User: The target is a universal stress protein family protein from Micromonosporaceae.

Target sequence: MRTVGISLGHRTDEEAEHWLRDVVRPLGLPGLVACTHLVREPWPHVAISLSGPDLDAGGAGPGGGVSPAERPSWLPATPAELCAAAEYAATEHDALRSGRAVLFPGVERLTGTVAVGELLAASAIDQVILLGGEPADAGALVLTRDFVRPQWRDGSLTLIVTPAGPGRVAPFEVPDPTPCCADH

Starting binder: NDDDLYVYVQFPDEDEAVLYVLFKRRDLGVELDEEDVVRYLAKVVRKMGISPDYTYKIYPFEDRYPVEIRK

Modelled complex:
């Protein structure tokens, strides 16, 4: 398993997610986990980490193997001033300590309403927990809103949810809030 | 101020006795700590017409602040 970091100075999670969808997702990398990280240095932005058994599936490197220190051939260079942020993202992800996963095995199957047990069986998510720390019941239905962003937490890829009605839960993170007041 | 945040409100039960408010920064350069969240929460609760005797618990996750409110 290799973990690499990159920063392109994305100003928002949405910009970083857009890059992941347009550039990384089409590569079809097996076992890929791609995360966003809020970083403050050298200025506030979003860095990215990637892990997988074969991150250089489309490239042929010298010697045929890819060491943990080598970057995949398709990965854009991180600007020099952002390299510390990219390294931080890789370190946190490799330690399974932090990182908000946007792409991960099974993510495309997590649409509509899915039982917790099915979500755990169909994806790389290791656990589903309520905000208070209690495990969600395997029979509870997850209202995914087609927007599921688990995070590395204490060695596990964890989806945090809130109650959403009888027998139902929903991730606490939503794609975008809707304005509370509608103007004509 | 309020323009610096995304706010989402979720009512998880039919009685609306408990609700969840998510605070997330729109601008990553904005500093937001738990005291700020408490201040913004009071504004949200007031706009929603919730009695000032509510209780709450903050669950910080990096740049996101889910808050559980019990009316």
């Amino acid at each position: 398993m290799r973990t690499v970091g990159i920063s392109l100075g994305h100003r928002t999670d949405e910009e970083a997610e857009h890059w992941l969808r347009d550039v990384v997702r089409p590569l079809g990398l097996p076992g890929l986990v791609a995360c966003t990280h809020l970083v403050r240095e050298p200025w506030p932005h979003v860095a990215i980490s990637l892990s997988g058994p074969d991150l250089d599936a489309g490239g042929a490197g010298p010697g045929g193997g890819v060491s943990p220190a080598e970057r995949p051939s398709w990965l854009p260079a991180t600007p020099a001033e952002l390299c510390a942020a990219a390294e931080y993202a890789a370190t946190e992800h490799d330690a399974l300590r932090s990182g908000r996963a946007v792409l991960f095995p099974g993510v495309e199957r997590l649409t509509g309403t899915v039982a917790v047990g099915e979500l755990l069986a169909a994806s790389a998510i290791d656990q589903v927990i309520l905000l208070g720390g209690e495990p969600a019941d395997a029979g509870a239905l997850v209202l995914t809103r087609d927007f599921v962003r688990p995070q590395w937490r204490d060695g596990s890829l964890t989806l945090i949810v809130t109650p959403a009605g009888p027998g139902r839960v929903a991730p606490f993170e939503v794609p975008d809030p809707t304005p509370c007041c509608a103007d004509h | 101020n309020d323009d610096d945040l995304y706010v989402y409100v979720q009512f998880p039960d039919e009685d609306e006795a408990v609700l969840y408010v998510l605070f997330k920064r729109r601008d990553l350069g904005v500093e937001l700590d738990e005291e700020d969240v408490v201040r913004y929460l009071a504004k949200v609760v007031r706009k929603m017409g919730i009695s000032p005797d509510y209780t709450y618990k903050i669950y910080p996750f990096e740049d996101r602040y889910p808050v559980e409110i019990r009316k």

All structures and binding effects here are computed predictions, not measurements.

What do the binder swaps p.Asp3Pro and p.Tyr6Leu do in the first round?

Reply: They are predicted to improve binding greatly, and the variant becomes the incumbent. In the binder's first strand, Leu6 rests against target Pro177 as tyrosine did, while loop position 3 has no stable contact before or after. Binder Asp13 gains contact with target Pro166, and binder Lys24 loses both a salt bridge to target Glu173 and a potentially repulsive approach to Arg100. These shifts don't clearly explain the gain.

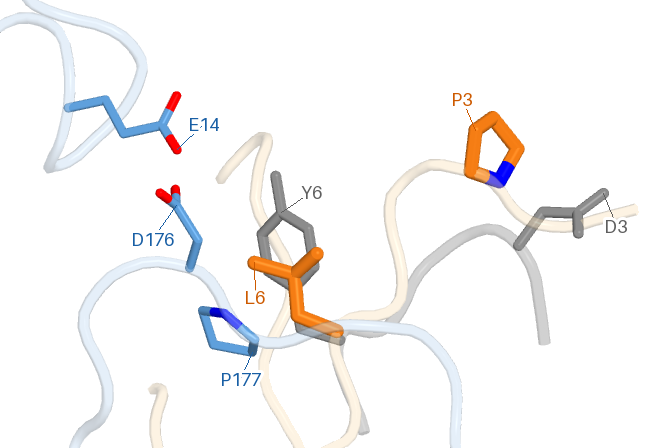
Binder swaps p.Tyr6Leu and p.Asp3Pro, with old side chains gray, new ones orange, and target Glu14, Asp176 and Pro177 blue. Only one of the repeated predictions is pictured each time, with dashes for its possible hydrogen bonds; the text counts only contacts that most of the models share.

User: What about p.Lys47Arg with p.Tyr59Arg?

Reply: Predicted affinity falls sharply. Binder Lys47, in the helix, has no consistent target partner, but Tyr59 in the third strand lies against target Leu131 and Gly132. The variant cannot be placed reliably; a charge may suit that uncharged patch poorly.

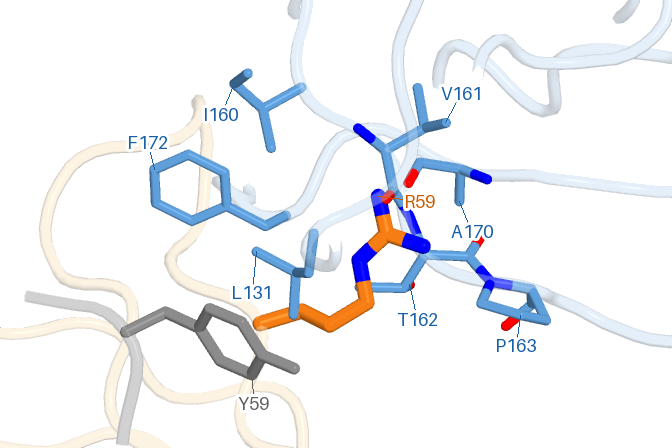
Swap p.Tyr59Arg overlaid on the incumbent's pose, near target Leu131, Ile160 and Phe172.

User: And p.Val7Ile with p.Pro12Leu?

Reply: This pair is predicted to bind far worse. In the incumbent, Val7 pairs its backbone with target Thr178 and touches Cys180, while the binder's loop residue Pro12 meets target Pro163. Larger side chains might disrupt this fit, though the new contacts are uncertain.

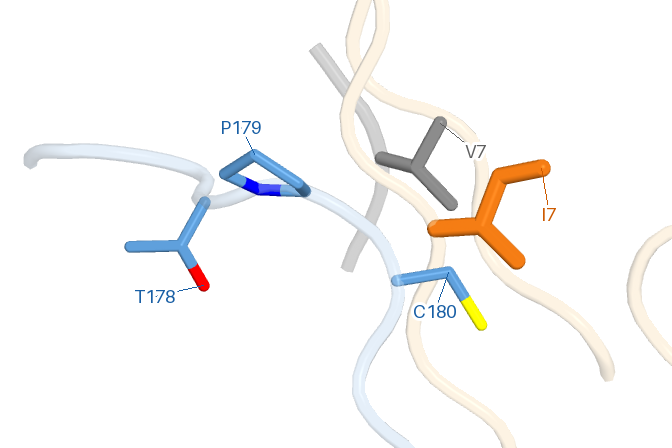
Swap p.Val7Ile overlaid on the incumbent's pose, beside target Thr178, Pro179 and Cys180.

User: How do p.Pro12Gly and p.Leu28Val fare?

Reply: They are predicted to stabilize the complex greatly, and both join the incumbent. Binder Gly12 trades packing against target Pro163 for a backbone hydrogen bond to Gly165, a bond also seen in the starting design. In another binder loop, Val28 keeps leucine's backbone bond to target Arg11 and its contacts with Leu38, Pro44 and His45, and adds Val46. Binder Asp27 takes over the packing against target Arg11, and binder Arg26 reaches target Thr12, although binder Gln10 loses its hydrogen bond to target Thr162. Smaller residues may let the loops settle closer, but neither swap can be credited alone.

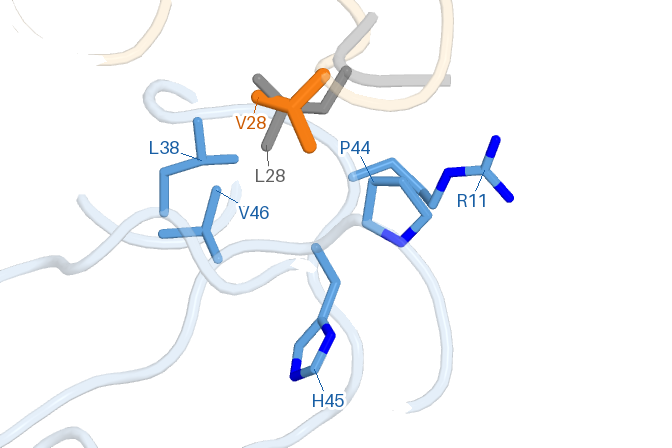
Swap p.Leu28Val among target Arg11, Leu38, Pro44, His45 and Val46.

User: What happens with p.Phe11Pro and p.Gly29Leu?

Reply: The variant is much less likely to bind, by the model. Binder Phe11 only grazes target Pro163 through Gly165, and binder Gly29 brushes target Arg11 and Pro44. No dependable pose emerges. The cause may lie in the backbone, since proline disrupts strands and leucine restricts loops more than glycine does.

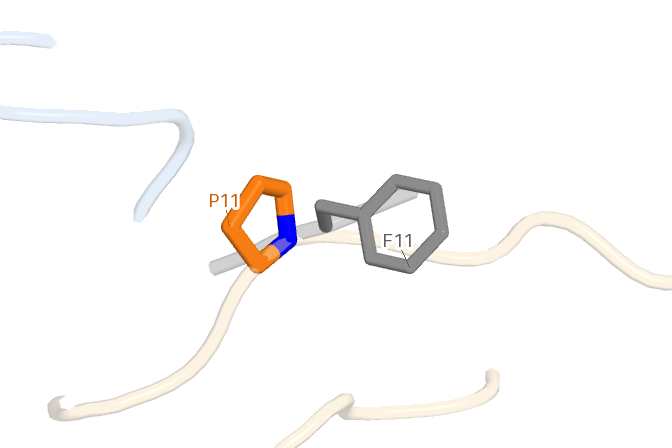
Swap p.Phe11Pro overlaid on the incumbent's pose, with no target residue close enough to draw.

User: Suppose p.Gly29Leu comes with p.Tyr20Phe instead?

Reply: That is predicted to impair binding severely. Tyr20, in the binder's second strand, sits against target Leu131, Thr162 and Pro163. Phenylalanine keeps the ring and drops the hydroxyl, but the new arrangement is unresolved, and either swap could be responsible.

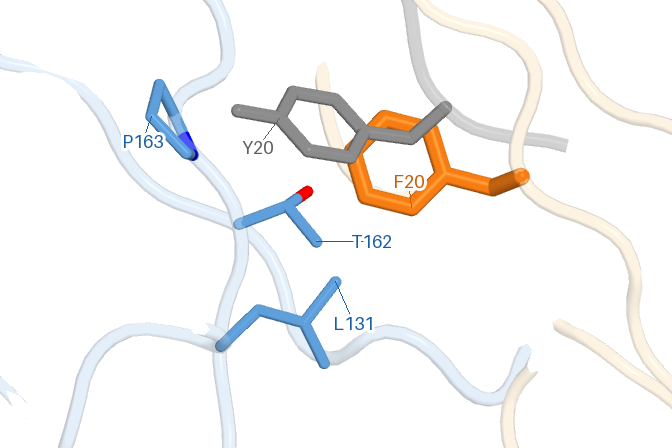
Swap p.Tyr20Phe overlaid on the incumbent's pose, with target Leu131, Thr162 and Pro163.

User: What of p.Asp2Leu and p.Pro66Arg?

Reply: They are predicted to destabilize the complex strongly. Binder Asp2 hardly reaches target Pro179 and Cys180, whereas Pro66 in the binder's fourth strand nestles against target Leu131 and Phe172. A long, charged arginine plausibly fits badly there, though the model finds no convincing placement.

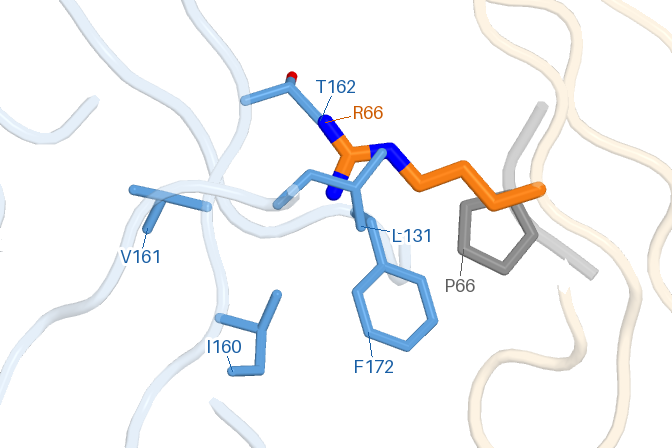
Swap p.Pro66Arg overlaid on the incumbent's pose, near target Leu131, Ile160 and Phe172.

User: How does the round with p.Gly12Arg and p.Arg64Tyr go?

Reply: Predicted affinity falls steeply. Binder Arg12 touches target Pro163 but lacks glycine's backbone bond to Gly165. The binder's loop residue Arg64 lies against target Arg100 and Phe172 and forms a salt bridge with Glu173; tyrosine merely skims target Asp13, Arg100 and Glu173. Binder Tyr8 and Gln10 find other contacts but lose their hydrogen bonds to target Arg145. The lost polar pairings probably outweigh the gains.

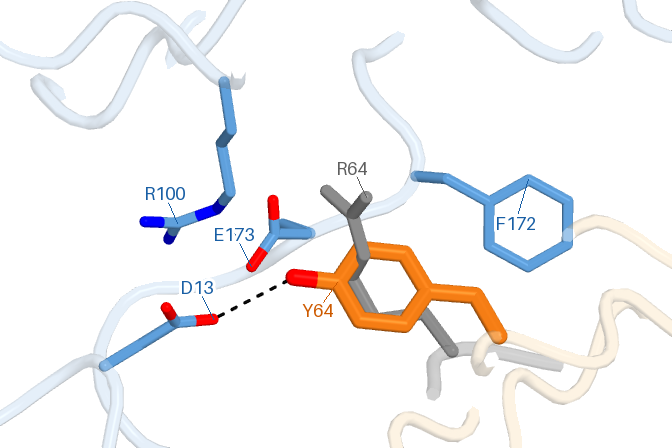
Swap p.Arg64Tyr with target Asp13, Arg100, Phe172 and Glu173.

User: And p.Leu6Ile plus p.Phe23Tyr?

Reply: The design is predicted to bind much worse. Binder Leu6 leans on target Pro177 and Pro179, and binder Phe23 has only glancing contact with target Cys180. With no trustworthy pose, the contacts don't explain why such conservative swaps cost so much.

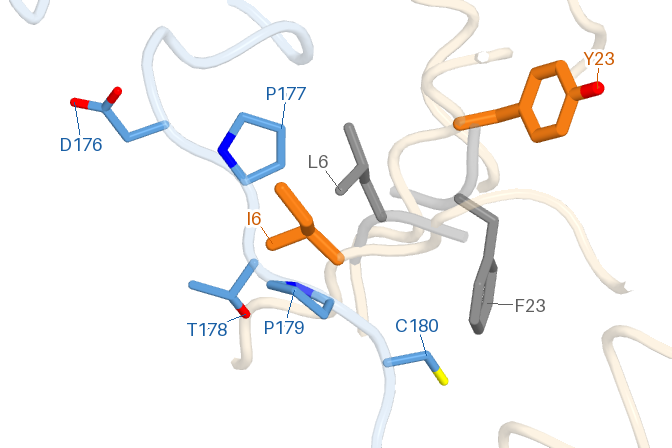
Swaps p.Leu6Ile and p.Phe23Tyr overlaid on the incumbent's pose, along target Asp176 through Cys180.

User: What do p.Asn1His and p.Tyr59Thr do?

Reply: By the model, they make the design far less likely to bind. Binder Asn1 just brushes target Cys181 and Ala182. Threonine at binder position 59 may be too short to cover target Leu131 and Gly132, although its placement is uncertain.

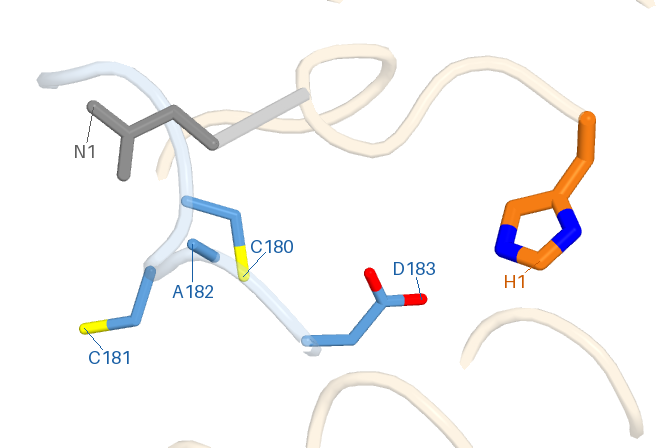
Swap p.Asn1His overlaid on the incumbent's pose, near target Cys180 through Asp183.

User: How about p.Asn1Ser with p.Tyr20Phe?

Reply: A large fall in affinity is predicted, with no reliable pose. Since binder Asn1 is peripheral, suspicion falls on the hydroxyl lost from binder Tyr20, but this round doesn't isolate it.

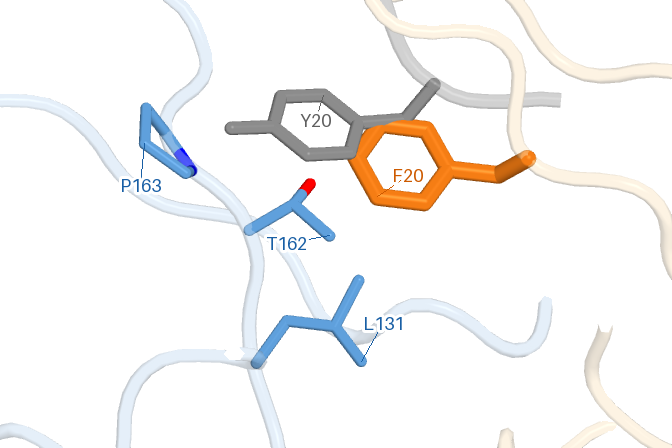
Swap p.Tyr20Phe overlaid on the incumbent's pose, beside target Leu131, Thr162 and Pro163.

User: And p.Tyr20Phe with p.Val28Pro?

Reply: This variant is predicted to bind worse. Binder Phe20 keeps tyrosine's packing partners. Binder Pro28, which has no amide hydrogen, loses the backbone bond to target Arg11 and the contacts with Pro44, His45 and Val46. It touches target Arg11 and Leu38 and bonds through its backbone to Arg40, while binder Arg26 and Asp27 lose their packing. The altered loop may explain the decline, but not why it is milder than in the other p.Tyr20Phe rounds.

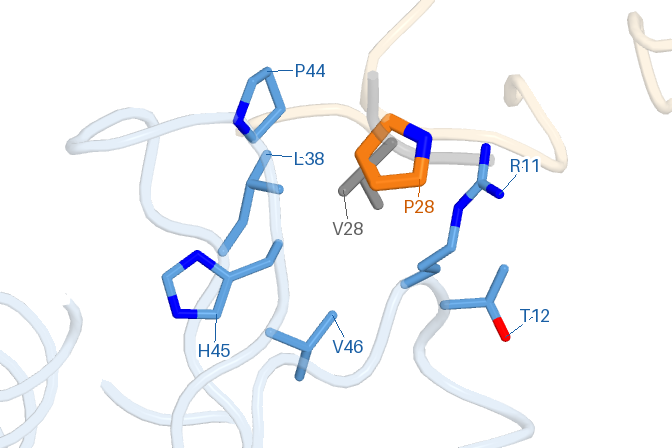
Swap p.Val28Pro among target Arg11, Thr12, Leu38, Pro44, His45 and Val46.

User: What comes of p.Pro3Asp and p.Phe61Asp?

Reply: They are predicted to impair binding heavily. Binder Pro3 scarcely meets target Pro179, but the binder's loop residue Phe61 covers target Leu131, Ile160 and Phe172. The new contacts are unclear; burying a carboxylate on that hydrophobic surface would probably be costly.

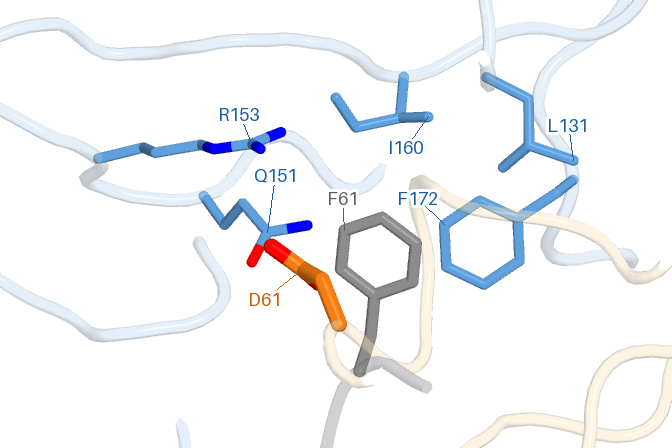
Swap p.Phe61Asp overlaid on the incumbent's pose, near target Leu131, Arg153, Ile160 and Phe172.

User: What about p.Tyr8Asp with p.Pro66His?

Reply: The pair is predicted to destabilize the complex greatly. Binder Tyr8 hydrogen-bonds to target Arg145 and lies against it and Val174, while binder Pro66 meets target Leu131 and Phe172. The variant adopts a different pose in which neither new residue holds a contact, suggesting that a negative charge cannot simply replace the ring beside Arg145.

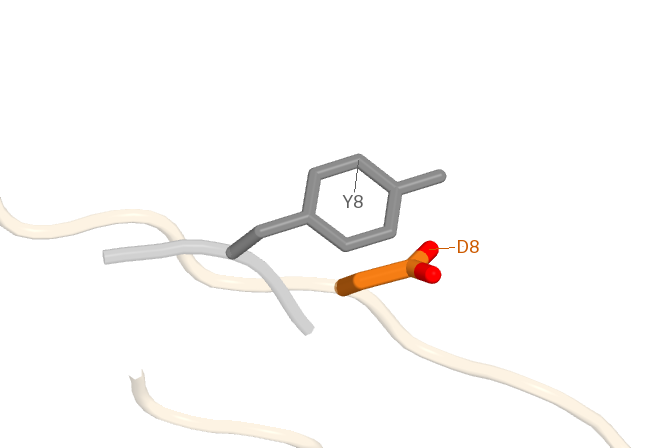
Swap p.Tyr8Asp, with the old binder overlaid on the new pose and no target residue close enough to draw.

User: And p.Asn1Met with p.Leu22Phe?

Reply: Binding is much less likely, by the model. Binder Asn1 contributes little contact, while Leu22 in the second strand presses against target Phe172. A bulkier ring may crowd that spot, though there is no firm pose to confirm it.

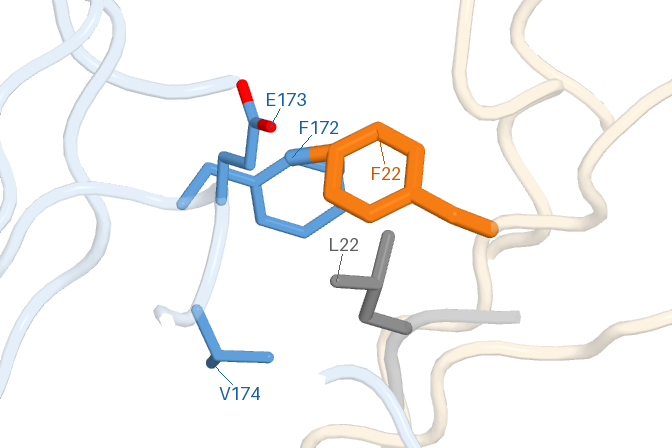
Swap p.Leu22Phe with target Phe172, Glu173 and Val174.

User: How do p.Arg64Tyr and p.Pro66Val fare?

Reply: Predicted affinity falls a long way. Both original binder residues touch target Phe172, and tyrosine cannot reproduce arginine's salt bridge to target Glu173. That loss may matter, as may proline's shape, but the variant's position is unresolved.

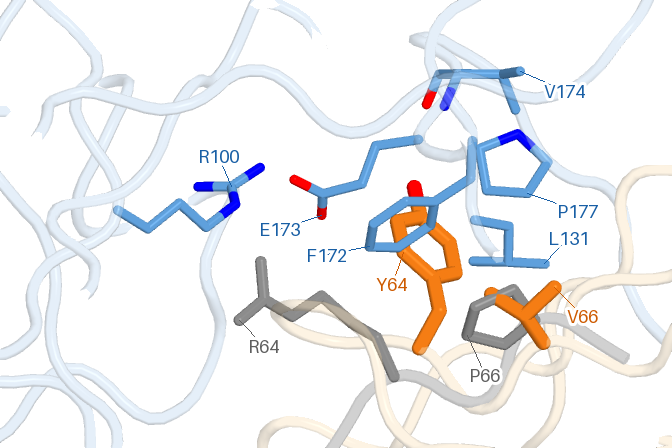
Swaps p.Arg64Tyr and p.Pro66Val overlaid on the incumbent's pose, near target Arg100, Leu131, Phe172 and Glu173.

User: What happens with p.Tyr8Ile and p.Tyr59Gln?

Reply: The design is predicted to bind far worse, and it cannot be placed with confidence. Isoleucine's side chain cannot hydrogen-bond to target Arg145, and glutamine offers target Leu131 no ring, so both swaps may contribute.

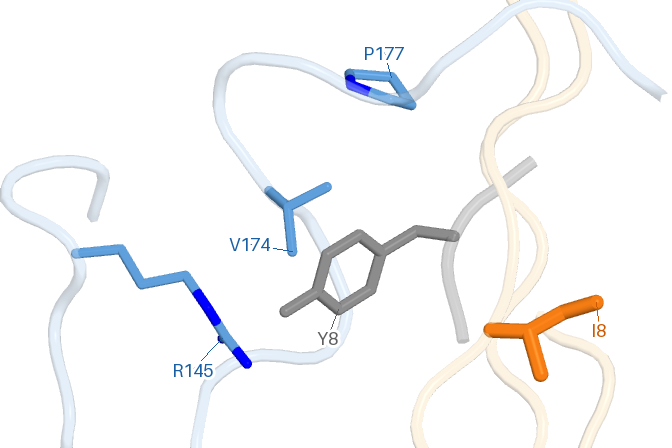
Swap p.Tyr8Ile overlaid on the incumbent's pose, with target Arg145, Val174 and Pro177.

User: And p.Glu14Asp with p.Leu22Lys?

Reply: These are predicted to impair binding severely. The binder's loop residue Glu14 rests on target Pro166, and its Leu22 on target Phe172. Aspartate shortens the reach, and lysine brings charge to a hydrophobic contact. Either could hurt, but no clear pose emerges.

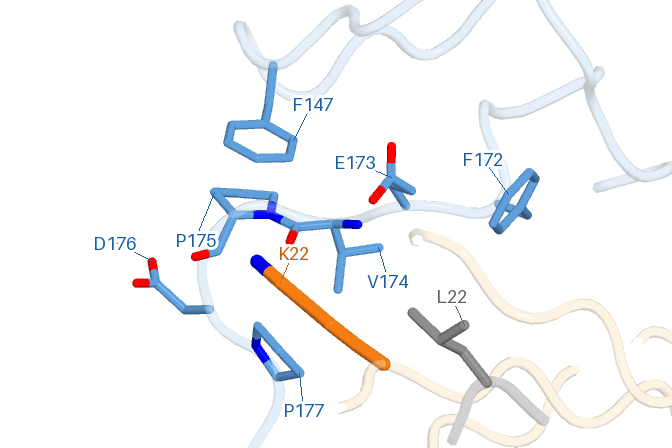
Swap p.Leu22Lys overlaid on the incumbent's pose, near target Phe147, Phe172 and Val174.

User: Which design is best overall, and what does this target want?

Reply: The incumbent from round four, carrying p.Asp3Pro, p.Tyr6Leu, p.Pro12Gly and p.Leu28Val, is predicted to bind far better than the start, with a confidently modelled interface.

Final binder: NDPDLLVYVQFGDEDEAVLYVLFKRRDVGVELDEEDVVRYLAKVVRKMGISPDYTYKIYPFEDRYPVEIRK

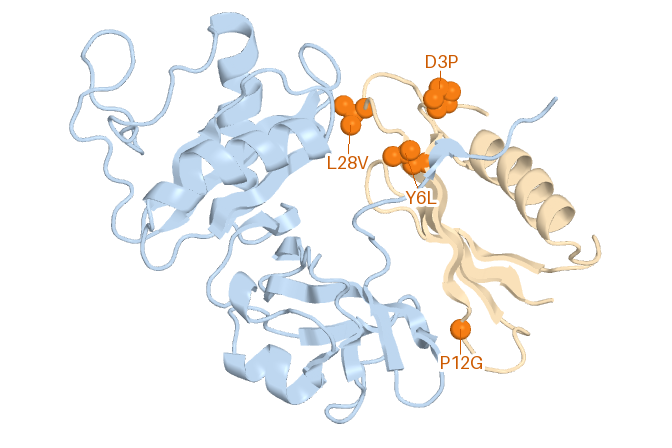
The final complex, with the target pale blue, the binder pale orange and side chains that differ from the start as orange spheres.

The predictions favor backbone pairing from binder Leu5, Val7, Gly12 and Val28 to target Cys180, Thr178, Gly165 and Arg11, respectively. They favor leucine at binder position 6, against target Pro177 and Pro179, and compact loop residues: glycine at 12 and valine at 28.

The target's hydrophobic surface around Leu131 and Phe172 is best served by aromatic binder residues Tyr20, Tyr59 and Phe61, alongside nonpolar Leu22 and Pro66. Around it, binder Tyr8 and Gln10 hydrogen-bond to target Arg145, while binder Lys24, Arg26, Asp27 and Arg64 form salt bridges with target Asp13, Glu14, Arg11 and Glu173, respectively.

The predictions disfavor charged or small polar residues on the hydrophobic surface, bulk at binder positions 12, 22 and 29, proline at 11 or 28, and replacing Tyr8, Tyr20 or Arg64. Because every swap comes paired with another, these single-position preferences remain inferences.